# Fitting a Minibinder to a Clostridial Death Domain-Containing Protein

The surface that our binder covered offered two kinds of chemistry: loops carrying aromatic rings, a glutamine and a glycine, and beside them a helix with two neighbouring acids and a tyrosine. It belonged to a death domain-containing protein from Clostridia, of which this sequence may be a single domain.

Target: MKPEKNQGGLLIRLQELAGCQYLSDLHNSFYIEDVLYALRRINIASYSLDEWREAIRYILGEDLECGSGVEAVEMLIKKLRDV

We began with a helical minibinder of 94 residues: SNLSDDEIADFVRDRIRNMFRAAVRRYRTGLREASSGAEADEVRDFFYRRLARIRRYWNDFADRLAREEGNPRLARRIRRITRELRRAALAAIQ

Modelled complex:
Amino acid sequence: MKPEKNQGGLLIRLQELAGCQYLSDLHNSFYIEDVLYALRRINIASYSLDEWREAIRYILGEDLECGSGVEAVEMLIKKLRDV
Amino acid sequence: SNLSDDEIADFVRDRIRNMFRAAVRRYRTGLREASSGAEADEVRDFFYRRLARIRRYWNDFADRLAREEGNPRLARRIRRITRELRRAALAAIQ
Repeated sequence: MKPEKNQGGLLIRLQELAGCQYLSDLHNSFYIEDVLYALRRINIASYSLDEWREAIRYILGEDLECGSGVEAVEMLIKKLRDV
Repeated sequence: SNLSDDEIADFVRDRIRNMFRAAVRRYRTGLREASSGAEADEVRDFFYRRLARIRRYWNDFADRLAREEGNPRLARRIRRITRELRRAALAAIQ
């Protein structure tokens, strides 16, 4: 079954929730509070672990391991607050 | 490659407009979904802080245009655009 090719489906949803005009705004420091807001509202379970690993890589620029979407969100929040 | 002042202003206007419109959309969604007065207050506070950040961001950009690029005319145009679009955003939530 392949209902959709949702490349960046998680990232697109984060972009929408954060109010970013461009996907690249997700790693722009101006938008950190907005990305944190989006992370609090996203439905974690709607996205695969691979999507969460891609989001960490895209937003943070780092290859961090995570075992779950919940862990991914916790990592993202911690790293974004440490700027 | 070089962009004219009008091309820069058009690009910047679109960017500013989208930032303020996104702030208004989040405000409206946040108020609709708020389940308490405290949540509604948080939505309002976030909206005003975001509007202030947008204004500061583009005023800083205009300051650099005036001082570092020697283009005070474009800087004044960008400040005017920012002021007008901020006013529209404030009106939109009233």

All the complexes were computer models, and every binding outcome was predicted from them rather than measured.

At the outset, the binder's first helix ran across target G19, Q21 and Y22 and reached toward Y37. Its second helix faced target F30, Y31, E33 and D34. Each round made one mutation in the best design so far.

## Round 1: E33D

Binder E33, on the first helix, formed a salt bridge with target R41. With E33D, the predicted affinity stayed about where it was. The shorter acid made no lasting contact, suggesting that the bridge was dispensable, and binder R50 picked up target F30. We stayed with the starting design.

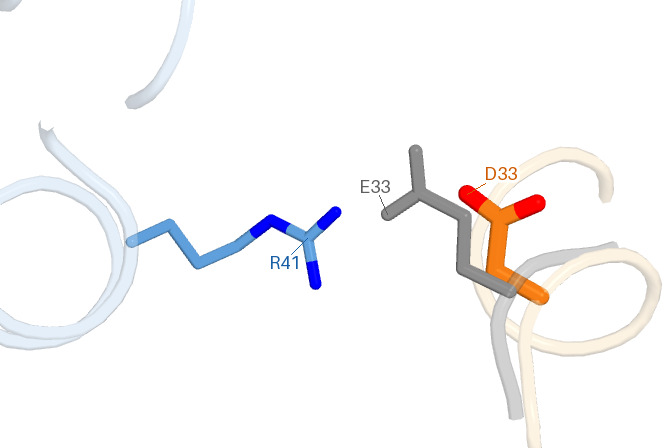
Binder E33D near target R41, with the old side chain in gray, the new one in orange and the target in blue. Throughout, dashed lines are the polar contacts of just the one model drawn; the text counts only contacts that most of the models share.

## Round 2: R53I

From the second helix, binder R53 lay against target F30, hydrogen-bonded to its backbone, and formed salt bridges with target E33 and D34. Relative to the best design so far, R53I made a poorer predicted binder. The model could not place this variant reliably, but isoleucine offers neither charge nor side-chain hydrogen bonds, which probably explained the loss. R53 stayed.

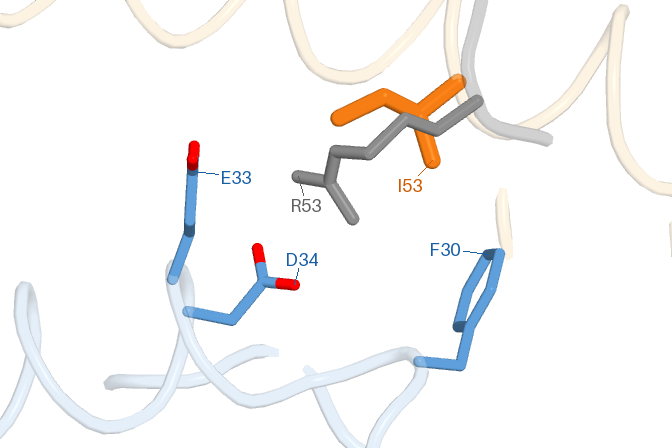
Binder R53I with target F30, E33 and D34.

## Round 3: R50N

One turn away, binder R50 rested against target Y31 and D34, pairing its charge with the latter. Introduced here, R50N was a roughly neutral change for modelled binding. Asparagine only grazed D34, binder F46 lost that residue too, and binder R53 lost its bridge to target E33. Arginine was apparently not essential at position 50, but with nothing gained, the mutation was set aside.

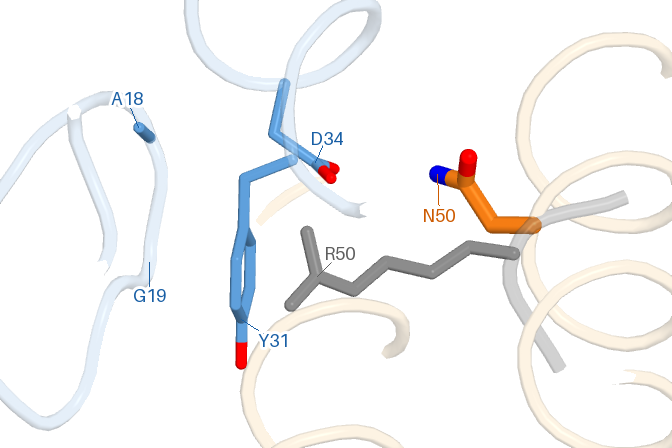
Binder R50N with target A18, G19, Y31 and D34.

## Round 4: F46H

Binder F46, also on the second helix, held its nonpolar ring against target E33 and D34. The F46H variant gained predicted affinity and became the best design so far.

Histidine hydrogen-bonded to target D34 and leaned on Y37, so a polar ring plausibly suited this acidic spot better. Other contacts moved too: binder R26 reached target G19 and binder I54 reached F30, while binder D14 and R15 lost hydrogen bonds to target Q21, and R15 left Y22.

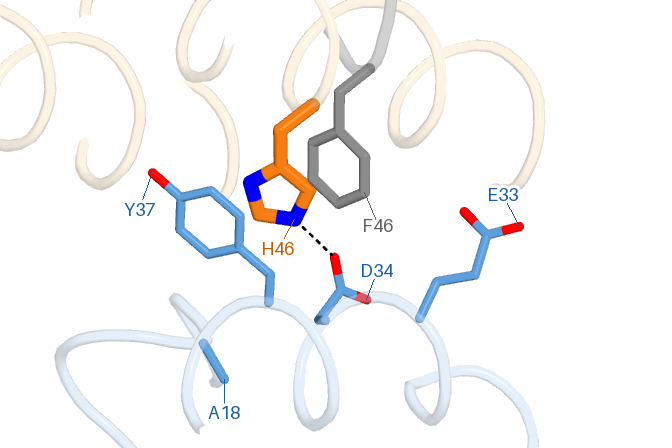
Binder F46H with target A18, E33, D34 and Y37.

## Round 5: N18I

Back on the first helix, binder N18 sat against target Q21. With N18I, the binder could be expected to hold the target much as before. Isoleucine touched the same glutamine, suggesting that this contact did not need an amide. A new hydrogen bond from binder R25 to Q21 and a bridge from binder E33 to target R13 brought no evident benefit, and we kept N18.

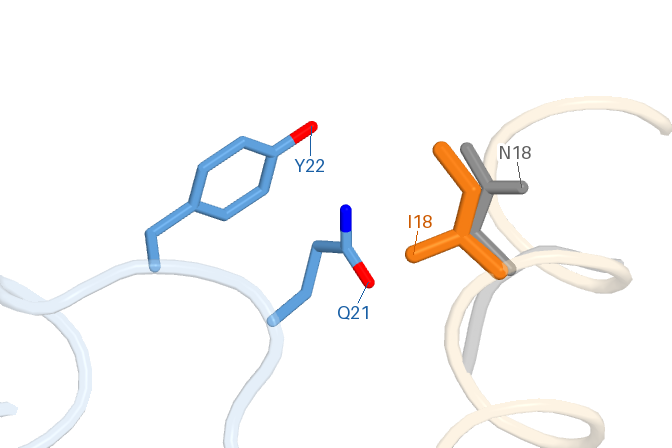
Binder N18I with target Q21 and Y22.

## Round 6: R53H

Binder R53 still engaged target F30, its backbone, and the acids E33 and D34. With R53H, the computed affinity fell sharply, and no trustworthy arrangement of the complex emerged. Histidine can form hydrogen bonds, but it is shorter than arginine and mostly uncharged. Like isoleucine, it probably lacked the reach and charge to serve all those partners. We kept arginine.

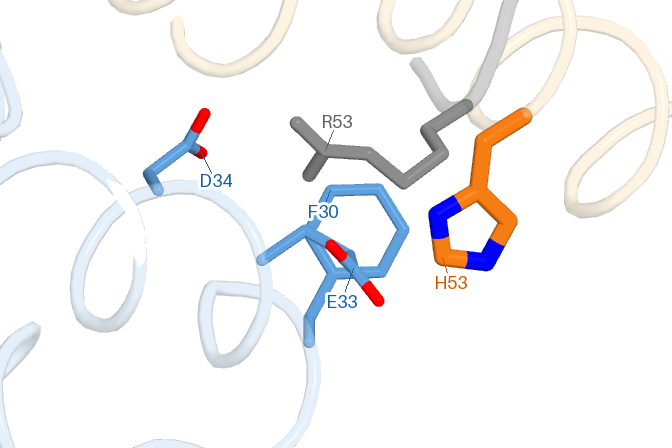
Binder R53H with target F30, E33 and D34.

## Round 7: M19V

Binder M19 extended from the first helix to the ring of target F30. Compared with the best design so far, M19V made a far poorer binder in the prediction and was dropped. Its position on the target was too uncertain to read contacts from. Valine may have been too short to reach the ring, and its branched shape is also less comfortable in a helix.

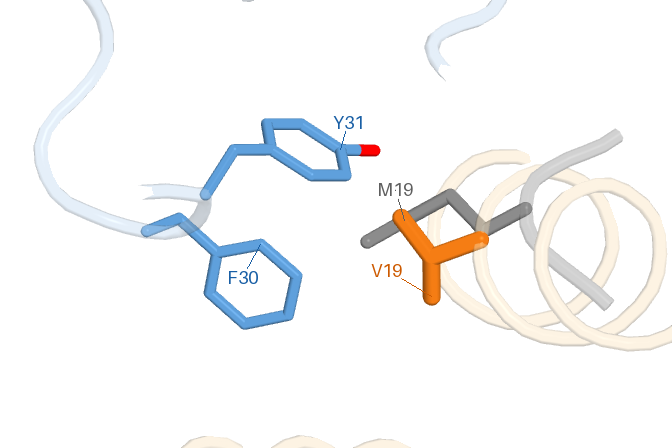
Binder M19V with target F30 and Y31.

## Round 8: Y57H

Binder Y57 met the same target F30 from the second helix. In this binder, Y57H was predicted to be about neutral for binding. Histidine preserved the contact, so either flat ring seemed able to do the job. The design retained Y57.

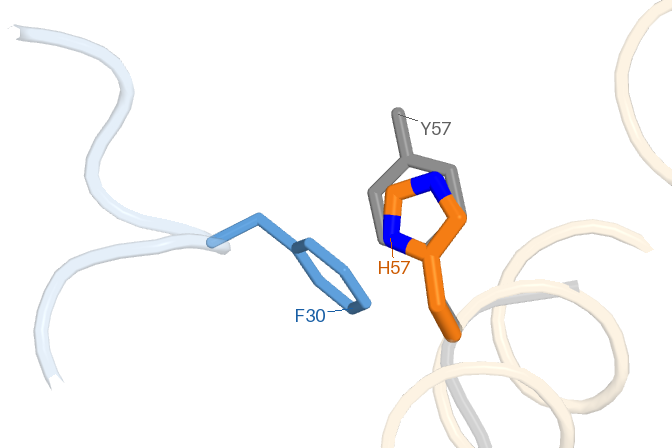
Binder Y57H with target F30.

## Round 9: E33G

By this point, binder E33 only brushed target R13. The E33G variant lost a great deal of predicted affinity and was discarded.

Glycine made no stable contact. Binder H46 lost its hydrogen bond to target D34, while binder R26 formed a bridge to D34 and switched its backbone partner from target E16 to A18. The faint original contact hardly explained so large a loss; removing a negative charge or loosening the helix may have acted indirectly.

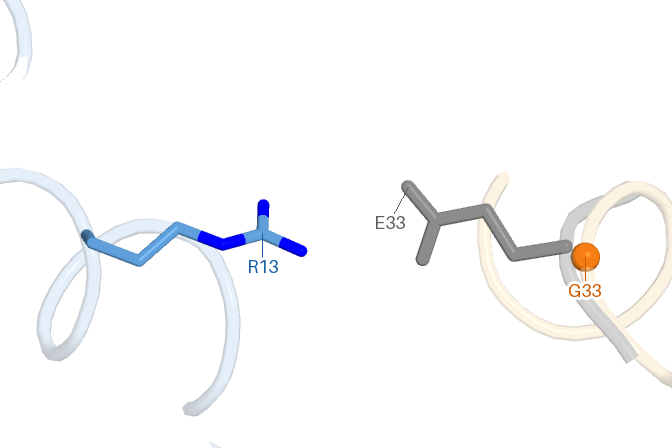
Binder E33G with target R13.

## Round 10: E33Y

Next, a large aromatic residue replaced that same binder glutamate, with its light touch on target R13. With E33Y, the binder was expected to bind less avidly, so E33 remained.

Tyrosine found no steady partner, and binder R26 and H46 changed their contacts much as they had with glycine. Since aspartate had been tolerated, albeit in the starting design, negative charge may have been what mattered on this arginine-rich binder.

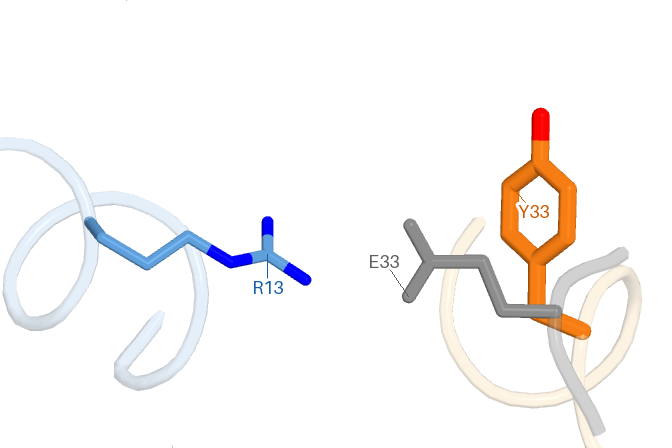
Binder E33Y with target R13.

## Round 11: S1N

Binder S1, in the loop at the start of the chain, had no persistent contact with the target. With S1N, the modelled affinity was essentially unchanged. Asparagine found no partner either, presumably because it lay outside the interface. We kept serine.

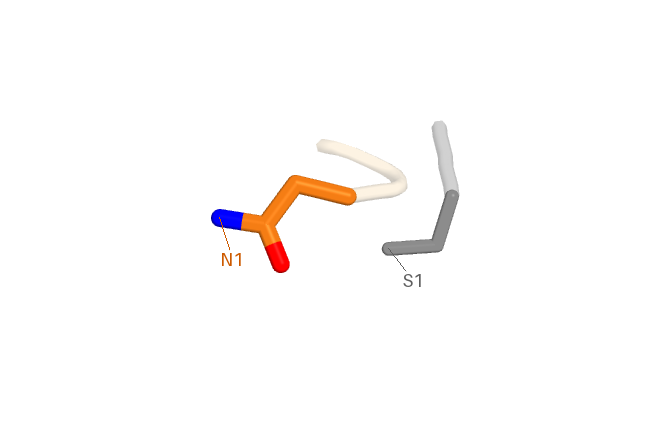
Binder S1N, with the old binder laid onto the new pose and no target residue close enough to draw.

## Round 12: R50K

Binder R50 now hydrogen-bonded to the backbone of target A18 and G19, besides bridging to D34. Relative to the best design so far, R50K made a better predicted binder, and it was carried forward with F46H.

Lysine kept the bridge and lay against target F30 as the binder shifted. Binder D14 and R15 regained their hydrogen bonds to target Q21, and R15 returned to Y22. Meanwhile, binder R26 let go of target E16 and G19, and H46 lost its hydrogen bond to D34. Lysine may have allowed a better overall seating while keeping the charge that asparagine had lacked.

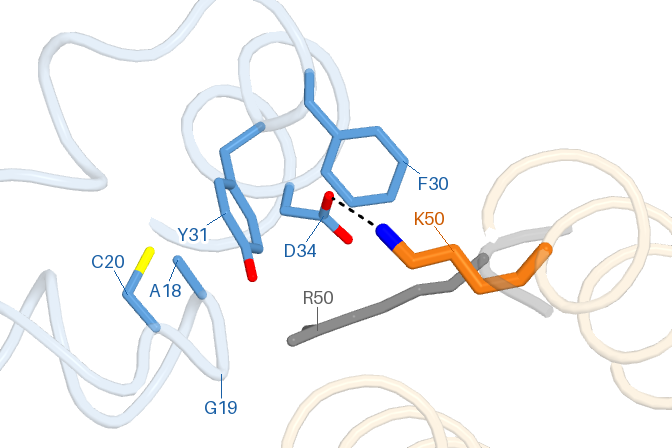
Binder R50K with target A18, G19, C20, F30, Y31 and D34.

## Round 13: I54V

Binder I54, on the second helix, just skimmed target F30. Introduced into this binder, I54V made little difference to computed binding. Although smaller, valine settled more fully against the ring, suggesting that either branched hydrophobic residue could fit. I54 stayed.

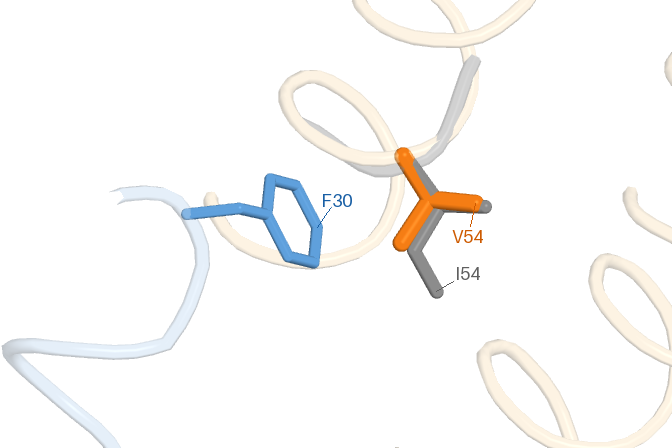
Binder I54V with target F30.

## Round 14: R26V

On the first helix, binder R26 bridged to target E33 and D34 and touched Y37, but it also sat near the positive charge of target R40. The R26V variant gained affinity in the prediction and became the best design so far.

Valine kept the Y37 contact. Binder E42 formed a bridge to R40, and binder H46 recovered its hydrogen bond to D34, though binder D14 lost target Q21 and M19 lost target Y31. Relieving charge repulsion and freeing D34 for the histidine probably outweighed the lost bridges.

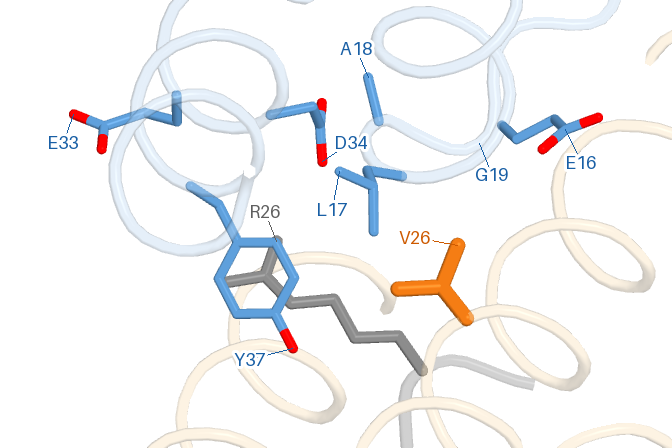
Binder R26V with target residues including A18, E33, D34 and Y37.

## Round 15: E84I

Binder E84 lay on the third helix, without a regular partner on the target. With E84I, the binder was expected to bind about as before. Isoleucine was equally uninvolved, which likely explained why so different a side chain mattered so little. We retained E84.

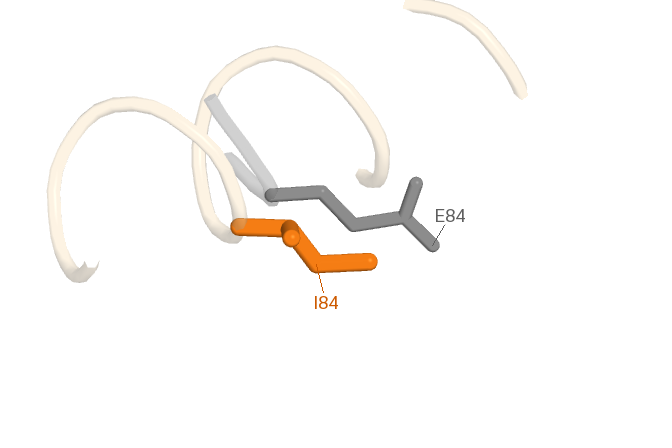
Binder E84I, with no target residue near enough to draw.

## Round 16: A22L

Binder A22, on the first helix, rested its methyl group on target G19. With A22L, the predicted affinity rose, and we kept the mutation. Leucine maintained that contact and also reached target Q21. Because glycine has no side chain, it probably left room for a larger residue to cover more of the loop.

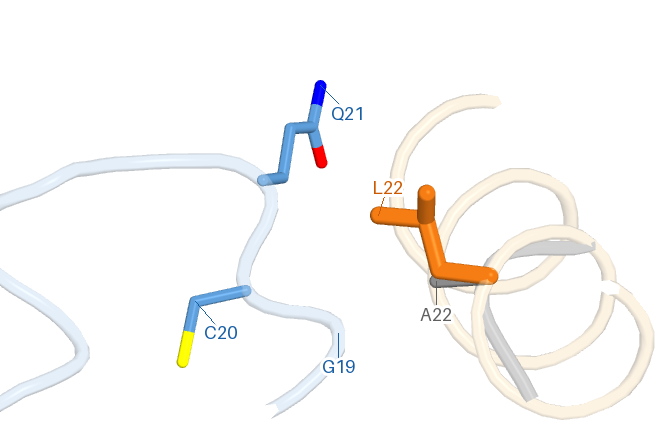
Binder A22L with target G19, C20 and Q21.

## F46H, R50K, R26V and A22L together

The best design overall carried these four mutations: SNLSDDEIADFVRDRIRNMFRLAVRVYRTGLREASSGAEADEVRDHFYRKLARIRRYWNDFADRLAREEGNPRLARRIRRITRELRRAALAAIQ

It was predicted to bind far better than the starting design, and its interface was modelled with confidence.

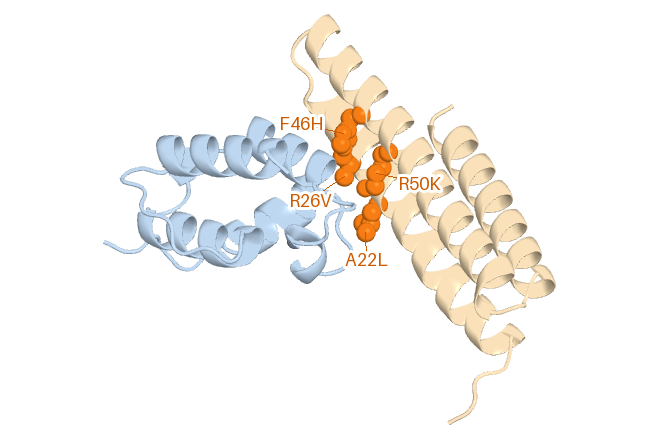
The whole final complex, with the target in pale blue, the binder in pale orange and side chains that differ from the start as orange spheres.

So what did this target want? Around target F30, E33 and D34, the predictions favored long, positive side chains: arginine at binder position 53 and lysine at 50, each combining salt bridging with contact on the ring. They also favored methionine at 19 and a ring at 57 against F30, with histidine at 46 meeting target D34 and Y37.

Elsewhere on the first helix, they favored leucine at 22 over target G19 and Q21, and a small, uncharged valine at 26 against Y37. Binder R15 engaged target Q21, Y22, D25 and Y31, although it was never varied. Binder positions 1, 18, 54 and 84 tolerated the replacements tried.

The predictions argued against giving up arginine at 53, shortening M19 to valine, or leaving a positive charge at 26 near target R40. They also favored keeping an acid at binder position 33, even though it had little direct contact with the target.